# Designing a minibinder for a surface of acids and leucines

A protein surface that mixes carboxylates with exposed leucines poses an awkward chemical problem. Charged groups need polar partners to make up for the water they lose on binding, while leucines are better covered by hydrocarbon. A 92-residue minibinder faced this mixture on a tetratricopeptide repeat protein from Chloroflexota. All structures and binding effects described here were computed, not measured.

Target sequence: MTAMRYSQDYIKRMIEQFGEFLLALKQLLAEDKRAEARGQLDLAYRELLGMTPQFVRDAPDDYLILATGLAQVGDMNKSVVLSELLSADGDWHALAGEYDVAQACYVKAANVLLEALLRQPFGVAKDDVARADALIEKLAHSDVPFATRARLFRYHERIHRFADAEDDLYGLLEDAPEDESLLEAGVAFYERLLRLKDHELLLGGLPRDEAEAGLAELKARRPPA

Starting binder: GPTPTEEGREKNNALRFTPPPPGSKGPSYPEVIDKLFDIVEAFETNPNAIPEARQTLADVETNDALHDFQREDLKLTIEVIIKFFQEELRAR

Here is the predicted structure of the unmutated complex.
């Protein structure tokens, strides 16, 4: 790896204008300038996060969530910055045909991003929804871990995409049909929906009669007392 | 056999993921849904919420990016939104 020197001005601009840095990084990747992109990724990990690429790759997702969730890089949440760097890092690996590593980067990015968004007290901003959508699109759906799909379930409900949340829930139940805690989370999900107004459910893609049917179906799965 | 929930999920996936006809210029089904979210969220502070919902309904009628089943779903949704707005104003 080539050692690169950058002015304090460049580093300050990267912190203050992270969106522009990301655009430039994505352009390098689109032009297949992998060595240059690697240098920019490694610089960003070090200067914005105080992390090496190896540490980010090896650290458990829950540790990264904890270490970055309450911190800022400029005016952006550190978890959001980390998730964008991981997403670009995944793209970097995908350009070399290293698809398993790319998927691991995308999964880690998703866990970090979605948890940060779930912790926002006043809802999820439209720009952050778009950020999550772009990342979720990169995931190989068949290779997303159970814990990540559980986070997607919570996230989709939080952003009022109830049809998506129902899809996530049923995917989880398919993999763990005997999990009583998951079954009760599903019952609670439908009970929360049924307290909403009709237009809220329609906008979420899950009309009242469908939520009623889902609740009845999950209650019928309960083991006898 | 498919359950009512499985049938509902298949219908909702078709609404969300059927691509617009080639060459269409109007907003897609998800884009119209996003606009409707904005209209509903702004209802308490926007005196034009009902006119905007009515304009969105009129736009849906001629939107070339919507398949018929998507158009019919959106028309129903917007009519329920307008009814909700009218009921809220009457209660004030």
């Amino acid at each position: 790896m080539t050692a690169m020197r950058y002015s304090q001005d460049y580093i300050k601009r990267m912190i203050e204008q992270f969106g522009e840095f990301l655009l430039a990084l994505k352009q390098l990747l689109a032009e297949d300038k992998r060595a240059e992109a690697r240098g920019q990724l490694d610089l960003a990990y070090r200067e914005l996060l105080g992390m090496t690429p190896q540490f980010v790759r090896d650290a458990p997702d829950d540790y990264l969530i904890l270490a970055t969730g309450l911190a800022q890089v400029g005016d952006m949440n550190k978890s959001v910055v980390l998730s964008e760097l991981l997403s670009a890092d995944g793209d970097w690996h995908a350009l070399a045909g290293e698809y398993d590593v790319a998927q691991a980067c995308y999964v880690k990015a998703a866990n970090v991003l979605l948890e940060a968004l779930l912790r926002q007290p006043f809802g999820v901003a439209k720009d952050d929804v778009a950020r999550a959508d772009a990342l979720i699109e990169k995931l190989a759906h068949s290779d997303v871990p159970f814990a990540t799909r559980a986070r997607l379930f919570r996230y989709h409900e939080r952003i009022h995409r109830f049809a998506d949340a129902e899809d996530d829930l049923y995917g989880l139940l398919e993999d763990a049909p005997e999990d009583e805690s998951l079954l009760e989370a599903g019952v609670a999900f439908y009970e929360r929906l049924l307290r909403l107004k009709d237009h809220e459910l329609l906008l979420g893609g899950l009309p009242r009669d469908e939520a009623e049917a889902g609740l009845a179906e999950l209650k019928a799965r309960r083991p006898p007392a | 056999g498919p359950t009512p929930t499985e049938e509902g999920r298949e219908k909702n996936n078709a609404l969300r993921f059927t691509p617009p006809p080639p060459g269409s210029k109007g907003p897609s089904y998800p884009e119209v849904i996003d606009k409707l979210f904005d209209i509903v969220e702004a209802f308490e502070t926007n005196p034009n919420a009902i006119p905007e919902a009515r304009q969105t309904l009129a736009d849906v009628e001629t939107n070339d990016a919507l398949h018929d089943f998507q158009r019919e779903d959106l028309k129903l949704t917007i009519e329920v939104i307008i009814k909700f707005f009218q009921e809220e104003l009457r209660a004030r």

In the starting model, binder helix 1 lay against an acidic patch that included target Asp164, Asp167 and Glu210, while helices 2 and 4 met target Leu202 and Leu203. A script made each mutant from the working design, meaning the best so far. Throughout, residues numbered above 100 belong to the target, and the rest to the binder.

## The salt bridges and helix 2

The first mutant combined p.Arg16Gln, p.Leu36Phe and p.Asp38Gly. Binder Arg16 had formed salt bridges with target Asp164 and Asp167, Leu36 had rested on Leu203, and Asp38 had paired with Lys126. For this binder, the combination was predicted to hinder binding severely. No reliable pose emerged, possibly because the ion pairs were gone.

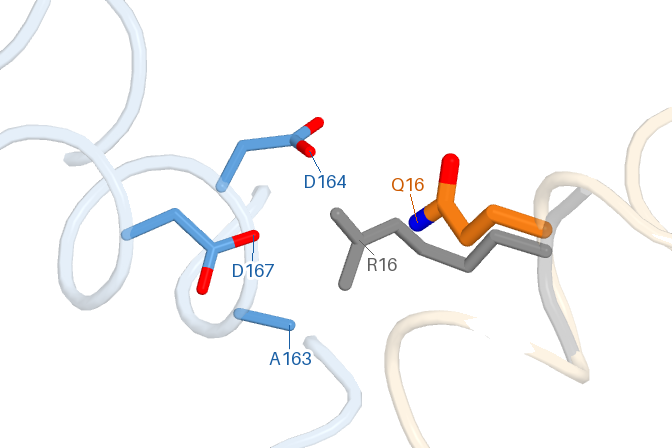
The p.Arg16Gln replacement overlaid on the earlier pose, with the old side chain gray, the new one orange, and target Ala163, Asp164 and Asp167 blue. Here and below, any dashes link polar atoms that lie close in one sampled model; the text counts only contacts that most of the models share.

Next, p.Thr3Ile changed a loop residue that grazed target Glu217, and p.Asp38Glu lengthened the partner of Lys126. Modelled in complex with the target, this mutant was seemingly a much weaker binder. Ile3 made no lasting contact, but Glu38 kept the salt bridge, so the contacts did not explain so large a drop.

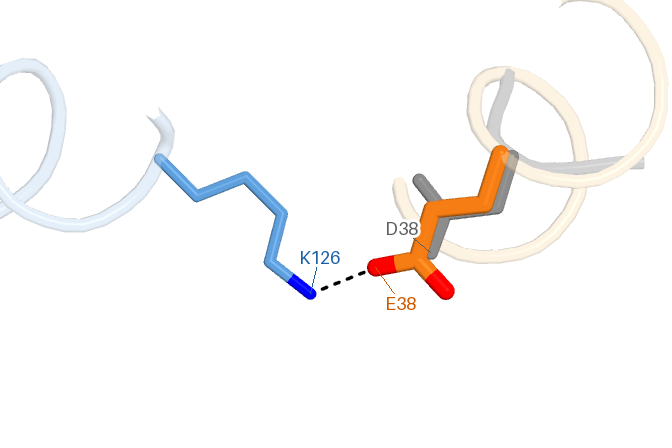
The p.Asp38Glu replacement beside target Lys126.

The replacements p.Ile33Thr and p.Leu36Tyr both faced target Leu203, which Ile33 had brushed and Leu36 had packed against. As a result of the pair, predicted affinity fell sharply. The binder could not be placed confidently; hydroxyl groups and altered bulk may have suited the leucine poorly.

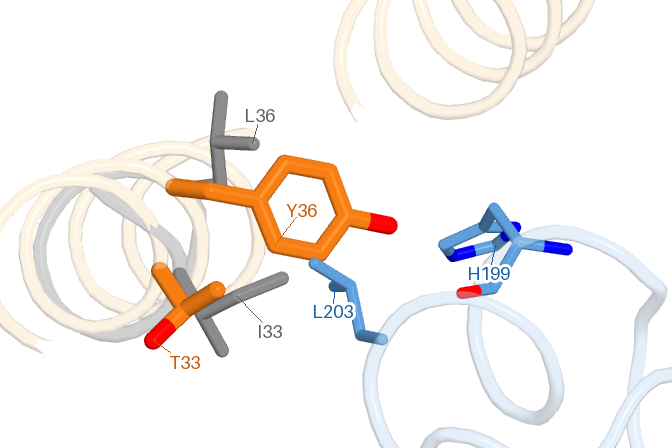
Both p.Leu36Tyr and p.Ile33Thr overlaid on the earlier pose, near target His199 and Leu203.

With p.Arg16Lys and p.Phe37Tyr, the changes fell on the arginine bridging the target aspartates and the ring lying against His160 and Leu203. For binding to the target, they were predicted to be highly detrimental. The pose was uncertain. Lysine keeps arginine's charge but not its hydrogen-bonding geometry, and tyrosine adds a hydroxyl; either could have mattered.

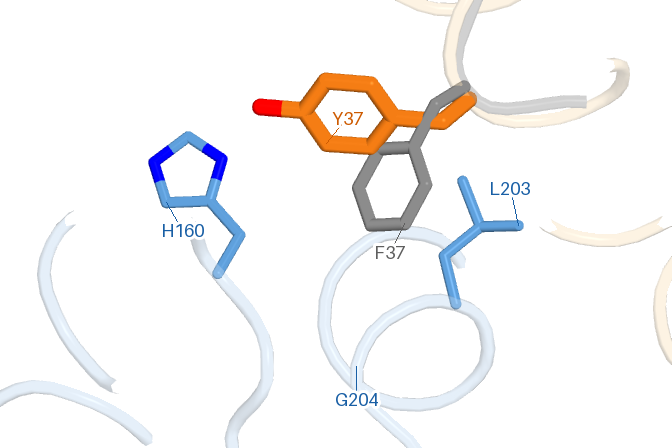
The p.Phe37Tyr replacement overlaid on the earlier pose, with target His160, Leu203 and Gly204.

Another mutant carried p.Pro4Tyr, p.Gly8Met and p.Phe37Asp. In helix 1, Pro4 had skimmed target Ala213 and Glu217, and Gly8 had skimmed Glu210, while Phe37 had covered His160 and Leu203. The set hindered computed binding greatly and left no dependable pose. Added bulk on helix 1 and a carboxylate beside leucine were both plausible causes.

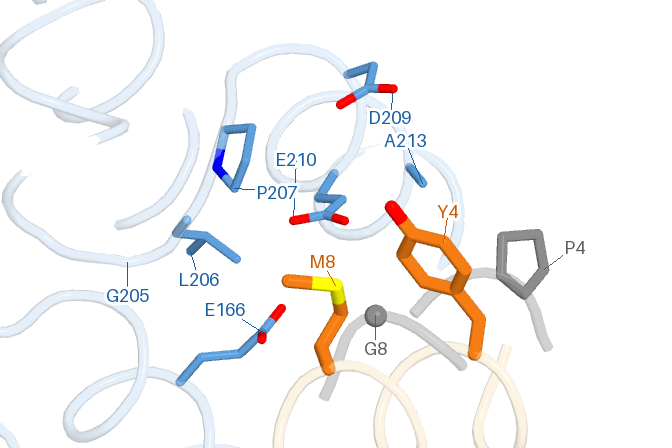
Both p.Pro4Tyr and p.Gly8Met, amid target residues including Glu166, Glu210 and Ala213.

Neither p.Pro22Gly, in a loop, nor p.Phe43His, in helix 2, replaced a residue in steady contact with the target. The modelled mutant appeared to be a far weaker binder, with no settled placement. Interface contacts offered no explanation, though the binder's own fold may have suffered.

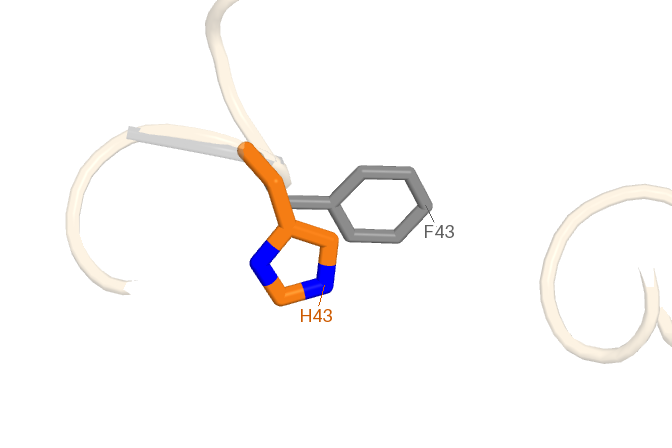
The p.Phe43His replacement overlaid on the earlier pose, with no target residue close enough to show.

Then came p.Lys11Arg, at a helix 1 residue just reaching target Glu210, and p.Phe37Arg, at the ring against His160 and Leu203. Predicted affinity increased, and this became the working design. Arg11 still only grazed Glu210. Arg37 kept the packing on Leu203 and hydrogen-bonded to the backbones of His160 and Leu203, despite the like charge of target Arg161 nearby. Its hydrocarbon stem and polar tip probably suited this mixed spot, although neither replacement was tested alone.

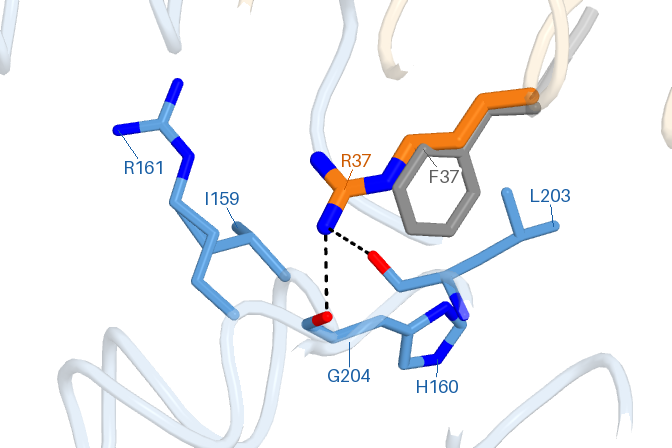
The p.Phe37Arg replacement among target Ile159, His160, Arg161, Leu203 and Gly204.

## Helix 4 and the stretch around target His199

The replacement p.Glu41Ala removed a helix 2 charge with no steady target partner, while p.Phe84Tyr modified a helix 4 ring resting on Lys197 and His199. For binding, the pair was predicted to be beneficial, and both were carried forward. Tyr84 kept the same neighbours, Ala41 stayed out of contact, and Arg37 gained a hydrogen bond to the backbone of target Ile159. Which replacement helped was unclear.

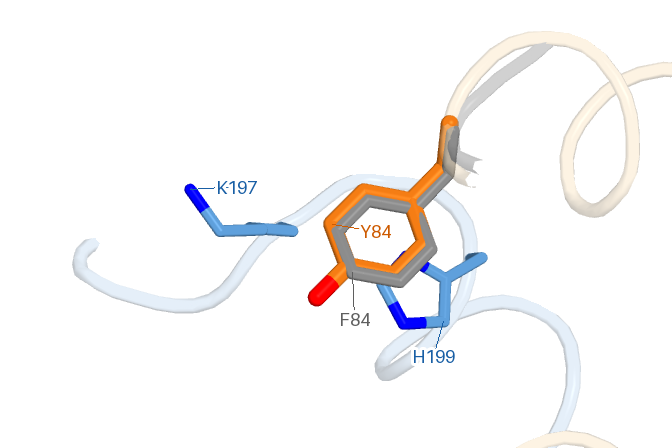
The p.Phe84Tyr replacement beside target Lys197 and His199.

Leucines arrived through p.Phe17Leu, p.Asp38Leu and p.Tyr84Leu. Phe17 had lightly touched target Asp164, Asp38 had paired with Lys126, and Tyr84 had lain against Lys197 and His199. For this binder, the trio was expected to hinder binding badly. No trustworthy pose remained, perhaps reflecting the loss of a salt bridge and of flat aromatic surface.

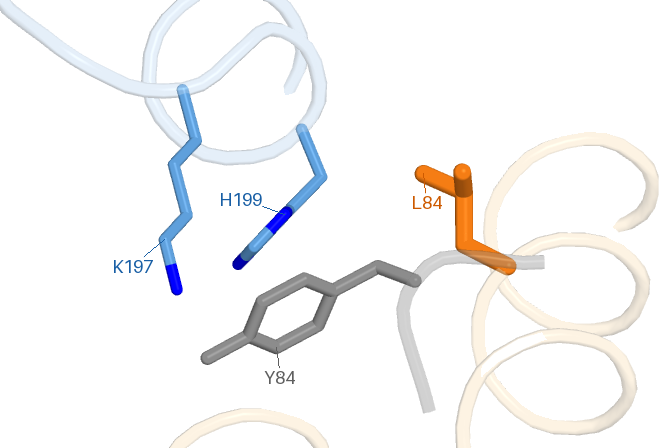
The p.Tyr84Leu replacement beside target Lys197 and His199.

The next set was p.Arg16Asn, p.Asp38Pro and p.Ile81Lys, replacing the partners of the target aspartates, Lys126 and Leu203, respectively. In the model, this was seemingly a much weaker binder, and its position was unresolved. Lost ion pairs, a proline within a helix and a charge against leucine could each have contributed.

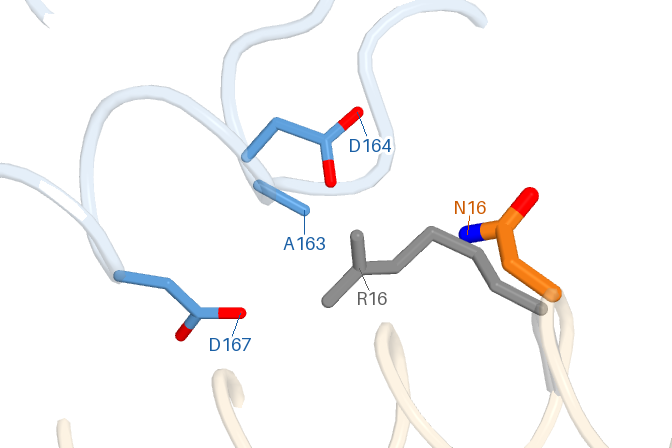
The p.Arg16Asn replacement overlaid on the earlier pose, with target Ala163, Asp164 and Asp167.

## Helix 1 and the acidic patch

The replacement p.Arg9Glu reversed a charge that had paired with target Asp167 and lain along Glu166 and Tyr170, while p.Leu36Tyr enlarged a neighbour of Leu203. As a result, computed affinity dropped steeply, and no convincing pose was found. Repulsion from the acidic patch seemed likely, but Tyr36 had also featured in an earlier large loss.

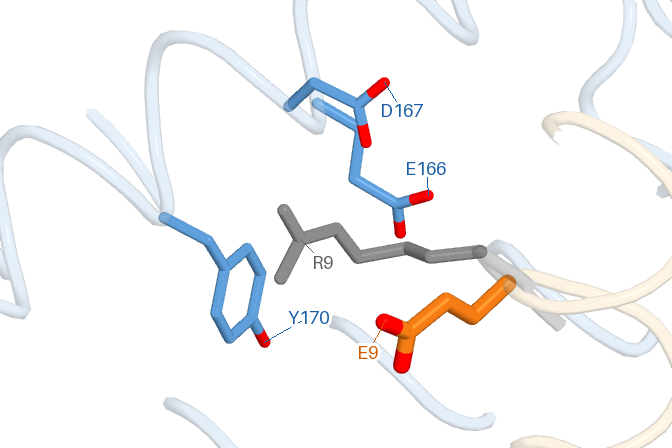
The p.Arg9Glu replacement overlaid on the earlier pose, with target Glu166, Asp167 and Tyr170.

Another mutant paired p.Asn12Arg with p.Thr77Leu. Asn12 had touched target Ala163 and hydrogen-bonded to Glu210 and the Gly205 backbone; Thr77 had sat on Leu202 and Leu203. The pair was detrimental to predicted binding. Arg12 kept the backbone bond and formed salt bridges with Glu166 and Glu210, and Leu77 still met both leucines, but binder Leu36 lost contact with Leu203. Disturbed packing may have outweighed the new ion pairs.

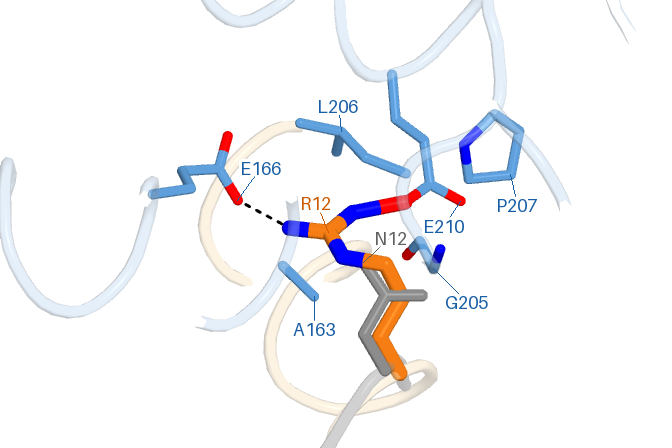
The p.Asn12Arg replacement amid target residues including Glu166, Gly205, Leu206 and Glu210.

Both p.Gly8Asn and p.Asn13Glu altered marginal contacts, with target Glu210 and Asp167 respectively. Together they were predicted to hinder binding severely. The pose was unreliable, but a new carboxylate near Asp167 or crowding at position 8 could have been responsible.

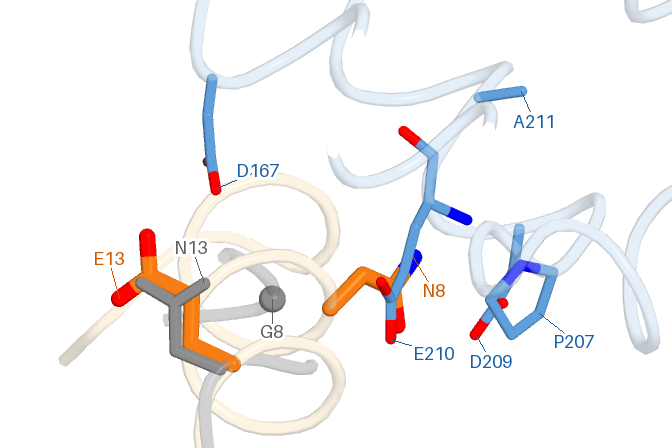
Both p.Gly8Asn and p.Asn13Glu overlaid on the earlier pose, near target residues including Asp167 and Glu210.

With p.Arg9Gln, a partner of target Asp167 lost its charge, and with p.Leu36Lys, a neighbour of Leu203 gained one. The modelled mutant looked a far weaker binder and had no well-defined pose. Each site had plausibly lost the chemistry that matched it.

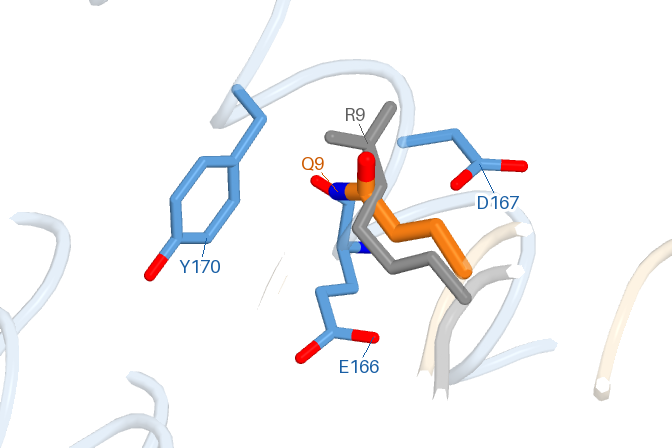
The p.Arg9Gln replacement overlaid on the earlier pose, with target Glu166, Asp167 and Tyr170.

## Around target Leu202 and Asp167

The replacement p.Asn13Lys changed a residue grazing target Asp167, and p.Val80Asn changed one nestled against Asp198, His199 and Leu202. Predicted affinity roughly held, and the working design stayed as it was. Lys13 hardly reached Asp167, and Asn80 let go of Asp198. Elsewhere, gains such as Leu76 on Leu202 and Ile81 on His199 may have offset Arg16 leaving Ala163 and Arg37 leaving Ile159.

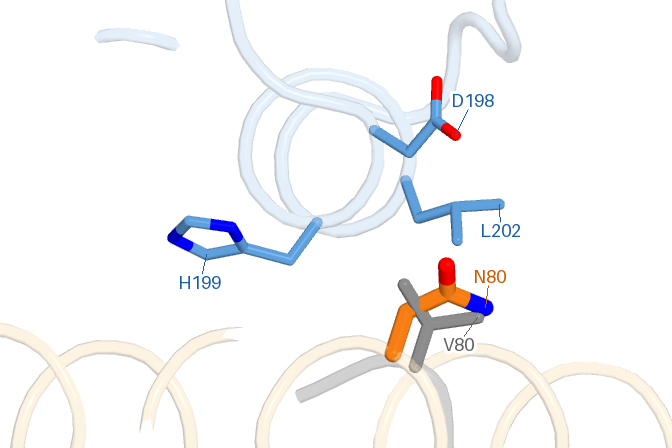
The p.Val80Asn replacement beside target Asp198, His199 and Leu202.

Next came p.Asn13Gln, p.Pro27Leu and p.Asp73Phe. Asn13 had only brushed target Asp167, while Pro27, in a loop, and Asp73, in helix 4, had no steady partners. For binding, the set was predicted to be beneficial, and it joined the working design. Gln13 hydrogen-bonded to Asp167, Phe73 settled against Leu202 and Pro207, and Arg16 added packing on Asp164, although Arg37 lost its bond to Ile159. Leu27 made no stable contact. A longer amide and a new hydrophobic cover probably helped, but their shares were not separated.

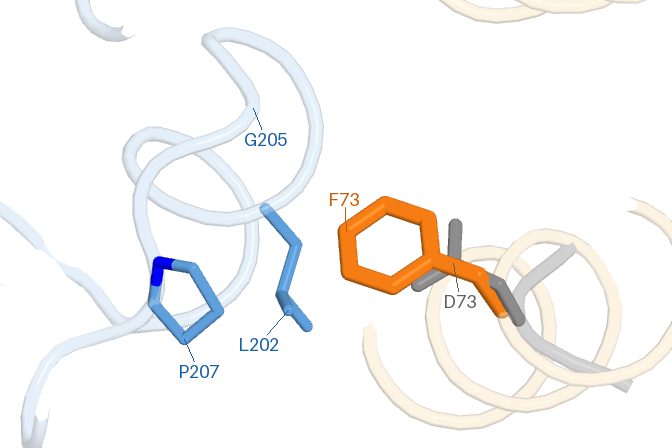
The p.Asp73Phe replacement beside target Leu202, Gly205 and Pro207.

A further mutant combined p.Arg37Glu, p.Thr77Leu and p.Tyr84Asp. Arg37 had bonded to the target backbone at His160 and Leu203, Thr77 had met the leucine pair, and Tyr84 had rested on Lys197 and His199. These replacements hindered predicted binding. The pose shifted, Glu37 scarcely reached Leu203, and Arg9 slipped off Glu166 and Tyr170. Leu77 kept its neighbours, and Asp84 gained hydrogen bonds to His199. Glutamate's inability to donate arginine's hydrogen bonds was one likely cost.

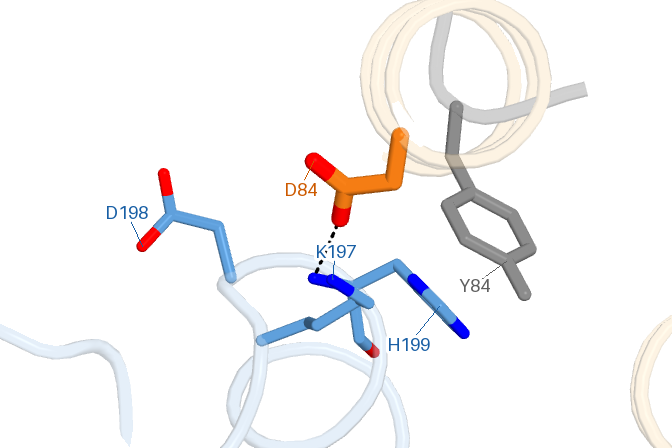
The p.Tyr84Asp replacement beside target Lys197, Asp198 and His199.

The replacements p.Arg9Val and p.Arg16Tyr exchanged the arginines paired with the target aspartates, and p.Leu76Met changed a helix 4 contact with Leu202. Modelled with the target, this was seemingly a much weaker binder. Val9 touched Asp167, Tyr16 lay against Arg161, and Met76 only grazed Leu202, while Thr5 and Asn12 lost hydrogen bonds. Removing the salt bridges probably loosened helix 1.

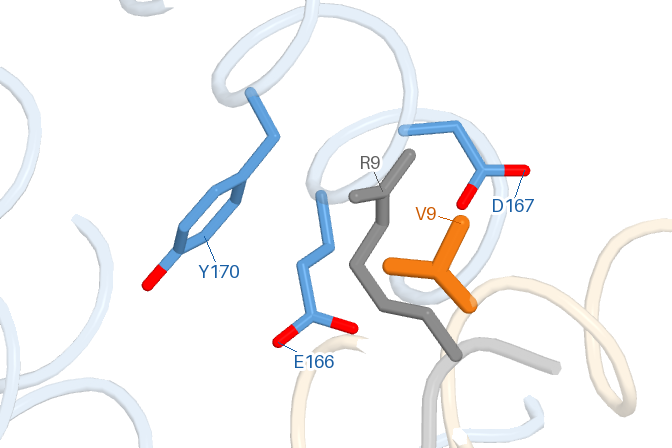
The p.Arg9Val replacement beside target Glu166, Asp167 and Tyr170.

## The interface as a whole

The best design overall carried p.Lys11Arg, p.Asn13Gln, p.Pro27Leu, p.Phe37Arg, p.Glu41Ala, p.Asp73Phe and p.Phe84Tyr. Its predicted binding was far better than the starting binder's, and its interface was modelled with confidence.

Final binder: GPTPTEEGRERNQALRFTPPPPGSKGLSYPEVIDKLRDIVAAFETNPNAIPEARQTLADVETNDALHDFQREFLKLTIEVIIKYFQEELRAR

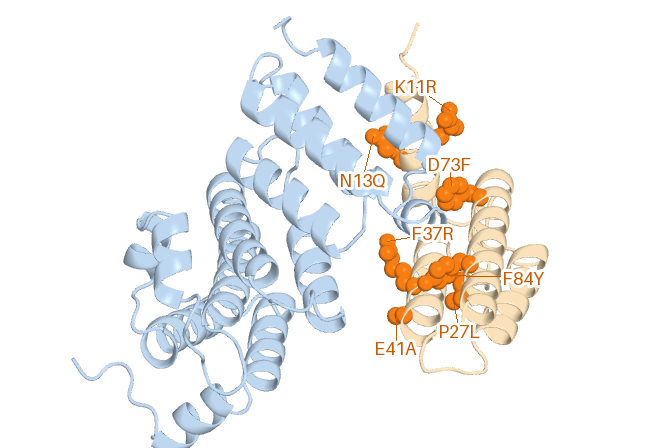
The final complex, with the target pale blue, the binder pale orange and side chains that differ from the start as orange spheres.

Along the target's acidic patch, the predictions favored positive charges and hydrogen-bond donors on helix 1. Arg9 paired with Asp167, Arg16 with Asp164 and Asp167, and Arg11 with Glu210. Neutral polar residues filled in, with Thr5 bonding to Glu217, Asn12 to Gly205 and Glu210, and Gln13 to Asp167.

Around target His199, Leu202 and Leu203, they favored a largely nonpolar cover of binder Ile33, Leu36, Val40, Leu76, Thr77, Val80 and Ile81, flanked by aromatic rings at positions 73 and 84. Arg37 combined packing with hydrogen bonds to the target backbone, and Asp38 paired with Lys126.

They disfavored mutants that replaced Arg9, Arg16, Leu36 or Asp38, put acids at positions 9, 13 or 37, enlarged Gly8, or removed the ring at position 84. Because every mutant carried several replacements, these were patterns across combinations. The best-supported recipe was to keep arginines against the target's aspartates and closely fitting hydrocarbon against its leucines.